# Changing a minibinder against a DUF4160 domain-containing protein

Target, a DUF4160 domain-containing protein from Alphaproteobacteria: MAVRALYLLPEMKPMPTVAIVAGVRIIFYWNDHSPPHFHVEFAEHRGQVSLETLELMEGSLPAAKLAAIRLWASSRQKDLLECWNKARNNEHPGMVE

Starting binder: SPDREELKEVLKDAKKKGMSPKEIAERLEALQKKYPKSKPIRIALEHVKKNGGGIDGLIEALA

Backbone model:
């Protein structure tokens, strides 16, 4: 058996990461509850950002990081909503560029 | 989107020239008048006014 680099090829993430923006991971949880949102992770910070308002709903993120995420998301809200709908239906959301 | 391109150039120039947060906010307010419905400009301006700087992440987000 050639168990060769599964850990060197991070193809199997525990949660779908759709982007990394200014060092912040953008994540959609499977079958998450409404209202539509995405999760952000940076160092020890965890938060949820509304897809409708782009405001932080829960958790924390350093202010400069949150501003970068809100700016990035502001031109991609439709794509991010598609990611939400896919993940809500247990389909892989893909990557957002 | 011309608003995003102009925002990117304003922030890059501000970083290059070491502008103060007050000067950056003034430039962004002028840009907001040109693009009053721009979400990216509003977000950038709110951040600078509330937090006084830290625009590197904004520039990265616009790349």
């Amino acid at each position: 058996m050639a168990v060769r680099a599964l850990y060197l090829l991070p193809e199997m993430k525990p949660m779908p990461t759709v982007a990394i923006v200014a060092g912040v991971r953008i994540i959609f949880y499977w079958n998450d509850h409404s209202p539509p949102h995405f999760h952000v992770e940076f160092a020890e910070h965890r938060g949820q950002v509304s897809l409708e308002t782009l405001e932080l709903m829960e958790g924390s993120l350093p202010a400069a990081k949150l501003a970068a995420i809100r700016l990035w998301a502001s031109s991609r809200q439709k794509d991010l909503l598609e990611c939400w709908n896919k993940a809500r239906n247990n389909e892989h959301p893909g990557m957002v560029e | 989107s011309p608003d995003r391109e102009e925002l990117k150039e304003v922030l890059k120039d501000a970083k290059k020239k070491g502008m103060s947060p007050k000067e950056i906010a003034e430039r962004l307010e002028a840009l907001q008048k040109k693009y009053p419905k721009s979400k990216p400009i509003r977000i950038a301006l709110e951040h600078v006014k509330k937090n006084g700087g830290g625009i590197d992440g904004l520039i990265e987000a616009l790349a």

Every structure and every effect on binding described here was computed, not measured.

## Step 1: A61T+L62F

A61 and L62, in the binder's fourth helix, had no assignable contacts, because the starting design could not be placed reliably on the target. Predicted binding was weaker with threonine and phenylalanine there, and the pair was dropped. The placement remained uncertain, so no particular clash could be blamed.

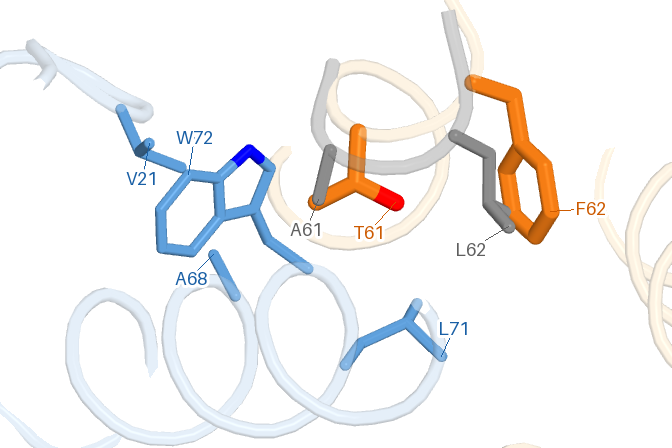
A61T+L62F with target V21, A68, L71 and W72; old side chains are gray, new ones orange and target residues blue. These views use one predicted model apiece and draw its polar contacts as dashes; only those that persist from model to model count as bonds in the text.

## Step 2: P40L+I43Q

This step replaced a proline with leucine and an isoleucine with polar glutamine, both in binder helix 3 and neither with a known partner. Predicted affinity fell, leaving the parent sequence in place. No dependable binding mode emerged to explain why.

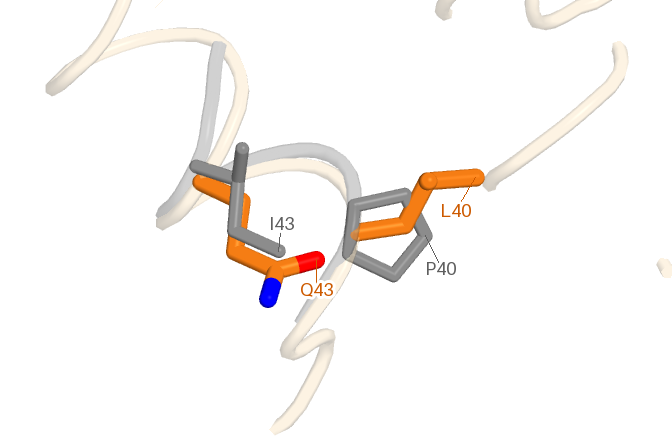
P40L+I43Q, with the old binder overlaid on the new pose and no target residue close enough to draw.

## Step 3: E60A+A61F

In helix 4, still without defined contacts, the binder lost an acid and gained an aromatic ring. The variant was inferior by the score and was discarded. The extra hydrophobic surface did not settle it on the target.

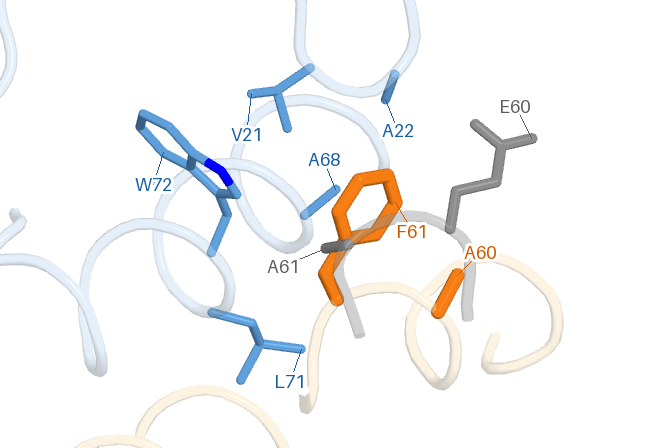
E60A+A61F with target V21, A22, A68, L71 and W72.

## Step 4: R4Y+P40L

Tyrosine replaced the binder's R4 in helix 1, alongside another try of leucine at 40. Neither old residue had an established contact. Computed binding went down, and the parent sequence stayed. Docking was again too uncertain to suggest a cause.

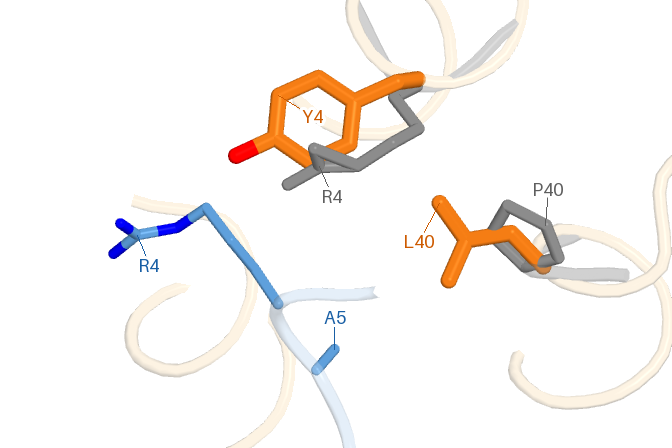
R4Y+P40L with the target's own R4 and A5, the old binder overlaid on the new pose.

## Step 5: N51T

Binder N51, in helix 3 and with no identifiable partner, became the similarly small but beta-branched threonine. Predicted binding weakened, so asparagine was retained. Threonine is not especially good in helices, but neither is asparagine, and the unsettled structure offered no explanation.

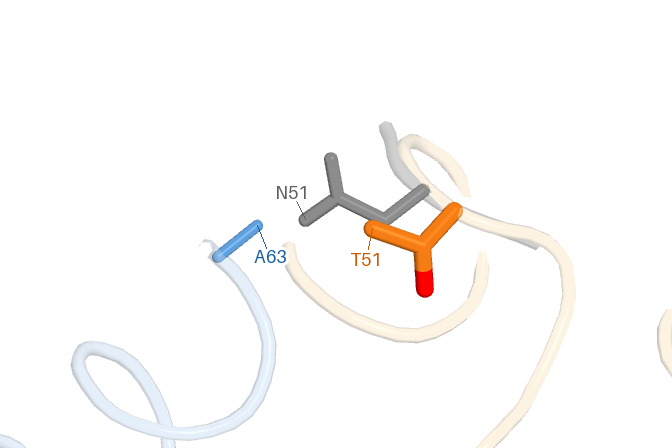
N51T with target A63.

## Step 6: E46A

This change removed a negative charge from binder helix 3, where E46 had no trustworthy contacts to go by. Predicted affinity fell and the glutamate stayed. The acid may have been useful, though the alanine variant gave no reliable pose in which to check.

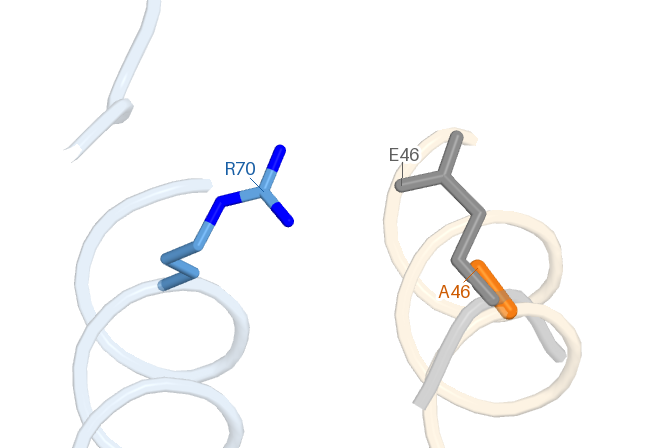
E46A with target R70.

## Step 7: K12R

Binder K12, in helix 1 and without a known partner, was exchanged for another positive residue. Computed binding was about the same, and the change was not adopted. The binder still lacked a clear position, and the result was unsurprising for such a conservative swap.

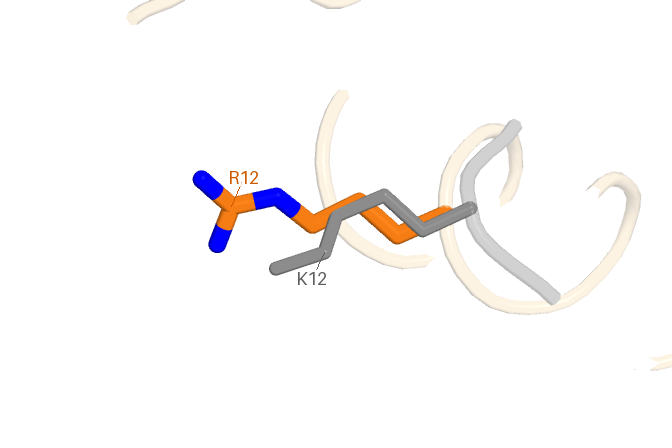
K12R, with no target residue near enough to draw.

## Step 8: P40L+I43D

Leucine at 40 was now paired with aspartate at 43, in a parent sequence whose contacts were still undefined. By the score this variant was inferior, and it was set aside. It had no credible docking either. All the P40L variants so far had included a second change, so the leucine's own effect was unknown.

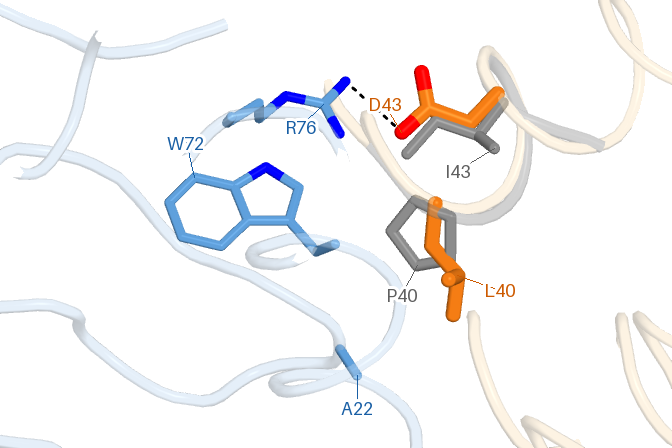
P40L+I43D with target A22, W72 and R76, the old binder overlaid on the new pose.

## Step 9: R42H+G57A

Binder R42 in helix 3 and G57 in helix 4, neither with assignable contacts, became histidine and alanine. Predicted affinity rose, and this became the parent sequence.

The binder now had a defined pose, with helices 3 and 4 against a target helix. A57 rested on target A64, while H42 made no consistent contact. Alanine favors a helix more than glycine does and adds a methyl group, which may have helped, but the two changes were not separated.

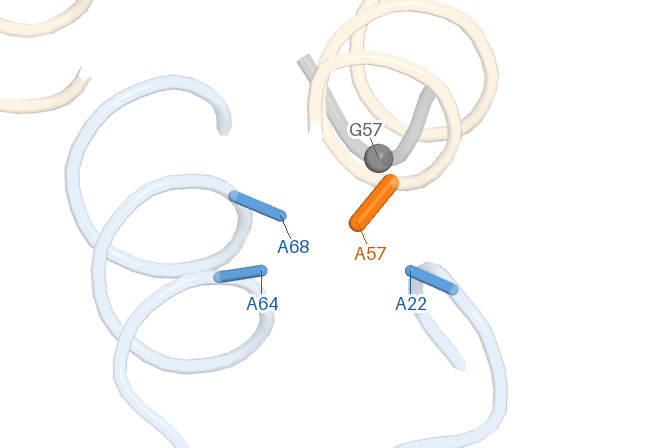
G57A with target A22, A64 and A68.

## Step 10: I43N+L58V

Binder I43 lay against target R70 and L71, and L58 in helix 4 covered target A67, A68 and L71. With asparagine and valine in their places, predicted binding was far weaker, and the pair was rejected.

The defined pose disappeared. One change made a hydrophobic contact polar and the other shortened its neighbor across the interface, so together they probably stripped much of the cover from target L71.

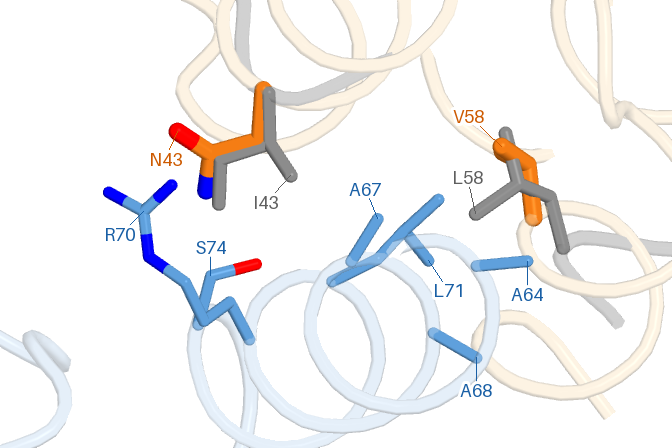
I43N+L58V overlaid on the parent's pose, with target A64, A67, A68, R70, L71 and S74.

## Step 11: A57D

Binder A57, which touched target A64, was changed alone to aspartate. Computed binding went up, and D57 was carried forward.

The aspartate sat against target A22 and K65 and formed a salt bridge with that lysine. The charge pair was the likely source of the gain, which came even though binder P40 lost its packing on target L71.

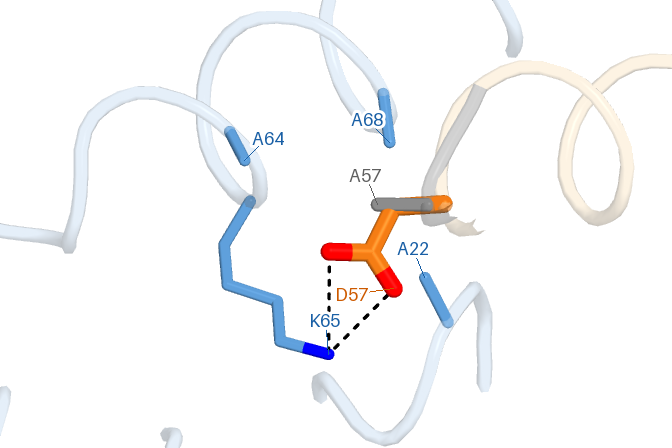
A57D with target A22, A64, K65 and A68.

## Step 12: E23Q+P40L

Binder E23, in helix 2, had no lasting contact with the target, and P40 only grazed target L71 and S74. The glutamine and leucine variant was superior by the score and took over as the parent sequence.

L40 packed against target L71, while Q23 stayed out of the interface. Elsewhere, binder R4 lost its hydrogen bond and packing with target S75, and L58 lost target A68. Better cover of L71 was a plausible reason, although E23Q could have contributed. The earlier P40L variants had carried different partner changes and lacked a defined pose, so the leucine's value seemed to depend on context.

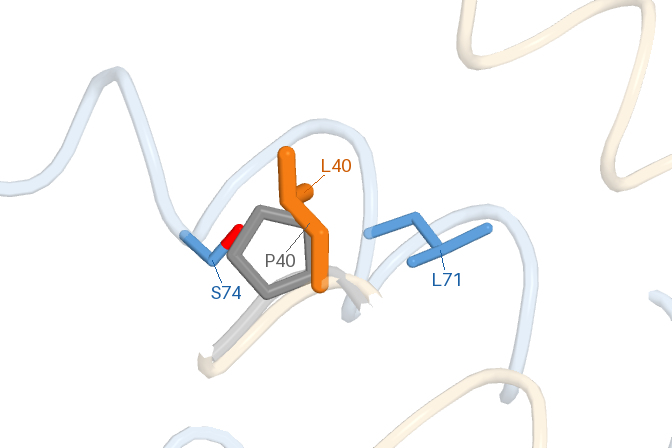
P40L with target L71 and S74.

## Step 13: V10E

Glutamate replaced V10, a residue of binder helix 1 that did not regularly meet the target. Predicted affinity hardly moved, so the parent sequence was kept. E10 found no partner either, consistent with a position outside the interface.

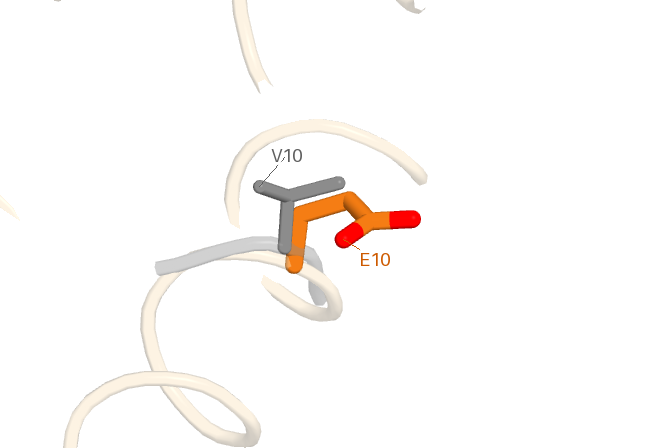
V10E, with no target residue within drawing range.

## Step 14: H47F+N51V

In binder helix 3, H47 leaned on target A64 and A67, and N51 just brushed target A63. Making both hydrophobic sent computed binding down, and neither change was kept.

F47 reached target A63 as well as A64 and A67, and V51 remained marginal, but binder L62 lost its contact with target L71. The larger ring may have shifted the fit at the expense of that leucine pair, though valine could have shared the blame.

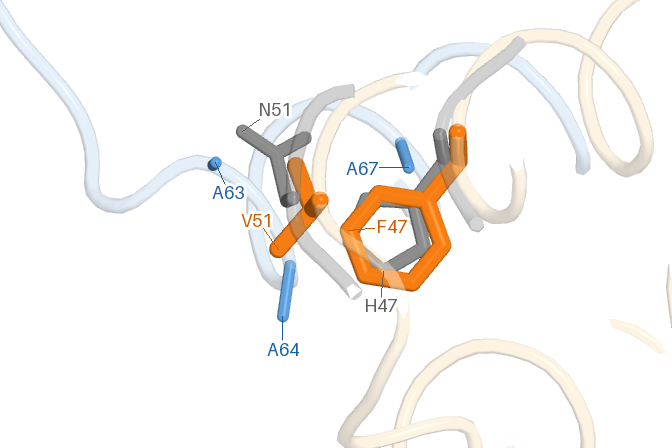
H47F+N51V with target A63, A64 and A67.

## Step 15: I43L+E46V

Binder I43 contacted target R70 and L71, and E46, a helical turn away, made a salt bridge with R70. Predicted affinity fell steeply with leucine and valine there, and the parent sequence stood.

L43 kept both partners, but V46 had no stable contact. The lost salt bridge was the obvious suspect, in keeping with the weaker prediction for E46A in step 6. A poorer fit of leucine at 43 could not be excluded.

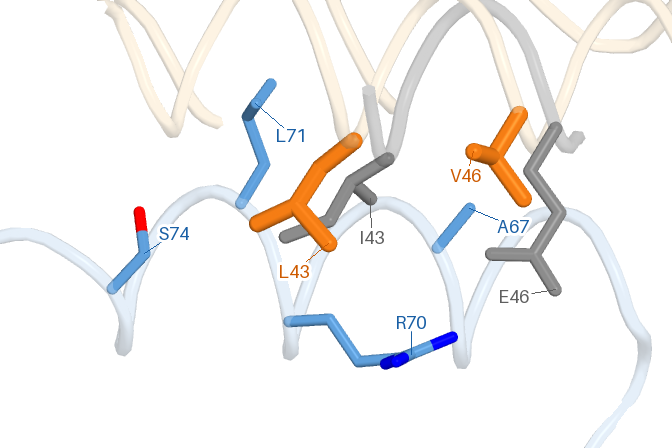
I43L+E46V with target A67, R70, L71 and S74.

## Step 16: K12R+G18K

Neither binder K12 in helix 1 nor G18 in the following loop had a persistent target contact. Predicted binding was stronger with arginine and lysine, and both passed into the parent sequence.

The new side chains did not engage the target either, so the contacts did not explain the gain. K12R had been neutral in step 7, but that was in a different background and did not establish G18K as the cause.

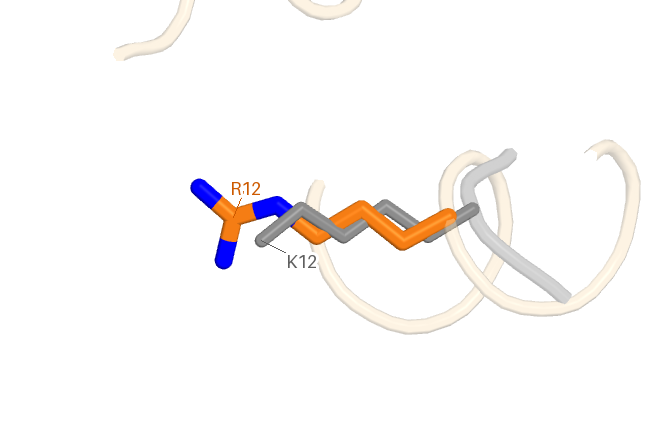
K12R, with no target residue close enough to show.

## Step 17: A44M+A61K

Two binder alanines were given long side chains: A44 in helix 3, which barely reached target L71, and A61 in helix 4, which sat on target A68. The result was far inferior by the score and was abandoned.

The binder could no longer be placed reliably. An alanine facing an alanine usually means that the helices are close, so lysine probably lacked room at 61. Methionine may also have crowded the region around target L71.

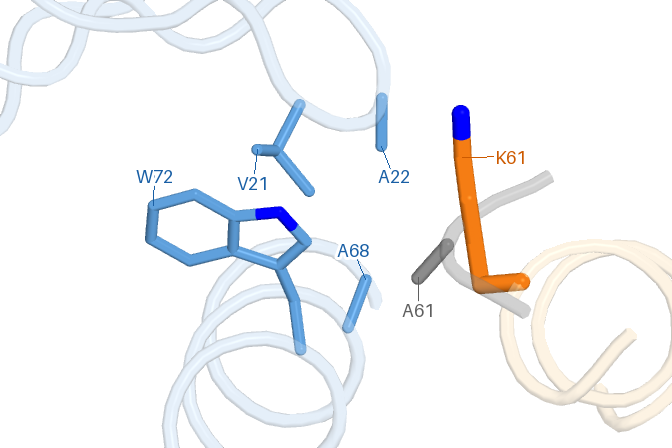
A61K with target V21, A22, A68 and W72.

## Step 18: L7F+H47F

Phenylalanine replaced both binder L7, in helix 1 and only lightly touching target L71, and H47, which lay on target A64 and A67. Computed binding went down sharply, and the parent sequence was unchanged.

No convincing pose survived. F47 had been compatible with docking in step 14, which cast some suspicion on F7, perhaps through crowding of the binder's helices. Neither change was tested alone.

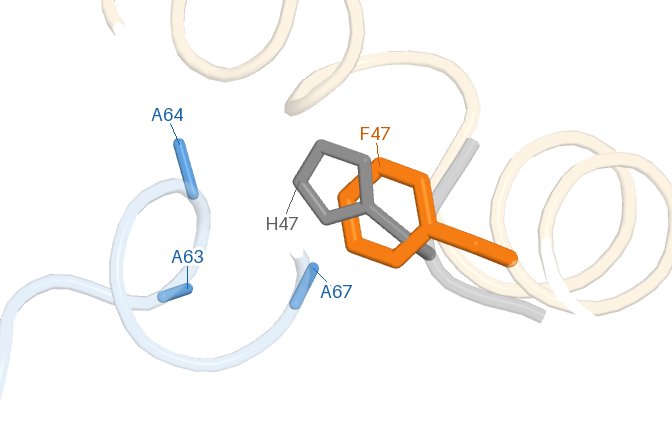
H47F with target A63, A64 and A67.

## Step 19: I43T+E60Q

Binder I43, against target R70 and L71, became threonine, and E60, against target A22, became glutamine. Predicted binding was much weaker, so the pair was not taken up.

Both new residues kept those partners, but binder K39 lost its hydrogen bond to target Q77, and N51 came away from target A63. The smaller, more polar threonine may have seated helix 3 less well, though removing the charge at 60 could also have mattered.

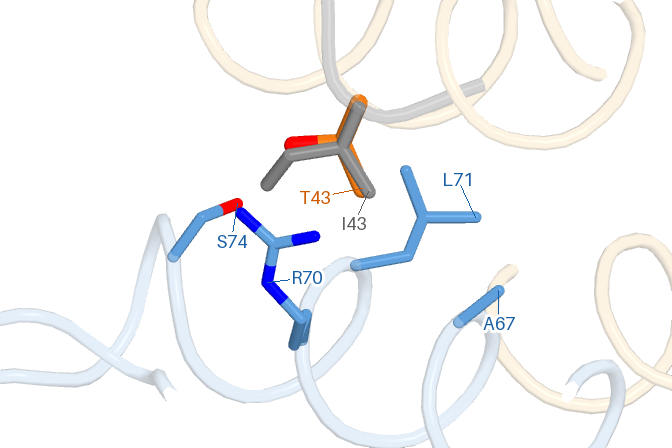
I43T with target A67, R70, L71 and S74.

## The resulting design

The best design came from step 16 and carried K12R+G18K+E23Q+P40L+R42H+G57D. Its predicted binding was far stronger than that of the start, and its interface was modelled with confidence.

Final binder: SPDREELKEVLRDAKKKKMSPKQIAERLEALQKKYPKSKLIHIALEHVKKNGGGIDDLIEALA

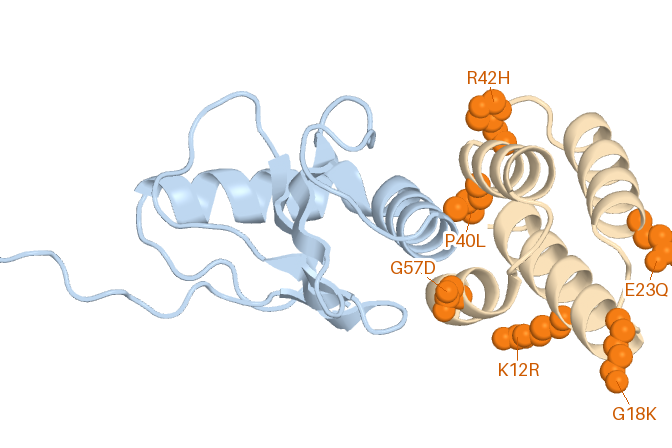
The whole final complex, with the target pale blue, the binder pale orange and side chains that differ from the start as orange spheres.

## What the predictions favored against this target

The predictions favored hydrophobic cover of target L71, supplied by binder L40, I43, L58 and L62, with I43 also lying along target R70 and L58 on A67. Every variant that replaced I43 had weaker predicted binding, although each included a second change.

The target's alanines appeared to call for a close fit: binder A61 on target A68, H47 on A64 and A67, N51 on A63, and E60 on A22. Variants with larger residues at 61 or phenylalanine at 47 all fared worse, again only in pairs.

Around this patch, the predictions favored polar partners. Aspartate at binder 57, paired with target K65, was the only gain traced to a single change. Binder K39 hydrogen-bonded to target Q77. Glutamate at 46 also looked worth keeping, although its salt bridge to target R70 was not among the final model's contacts. Binder R4 ended up near the like-charged target R76, a possible repulsion that was not tested in that pose.

The things to avoid, by these predictions, were smaller or polar residues over target L71, added bulk where the helices came close, and loss of the acids near target K65 and R70.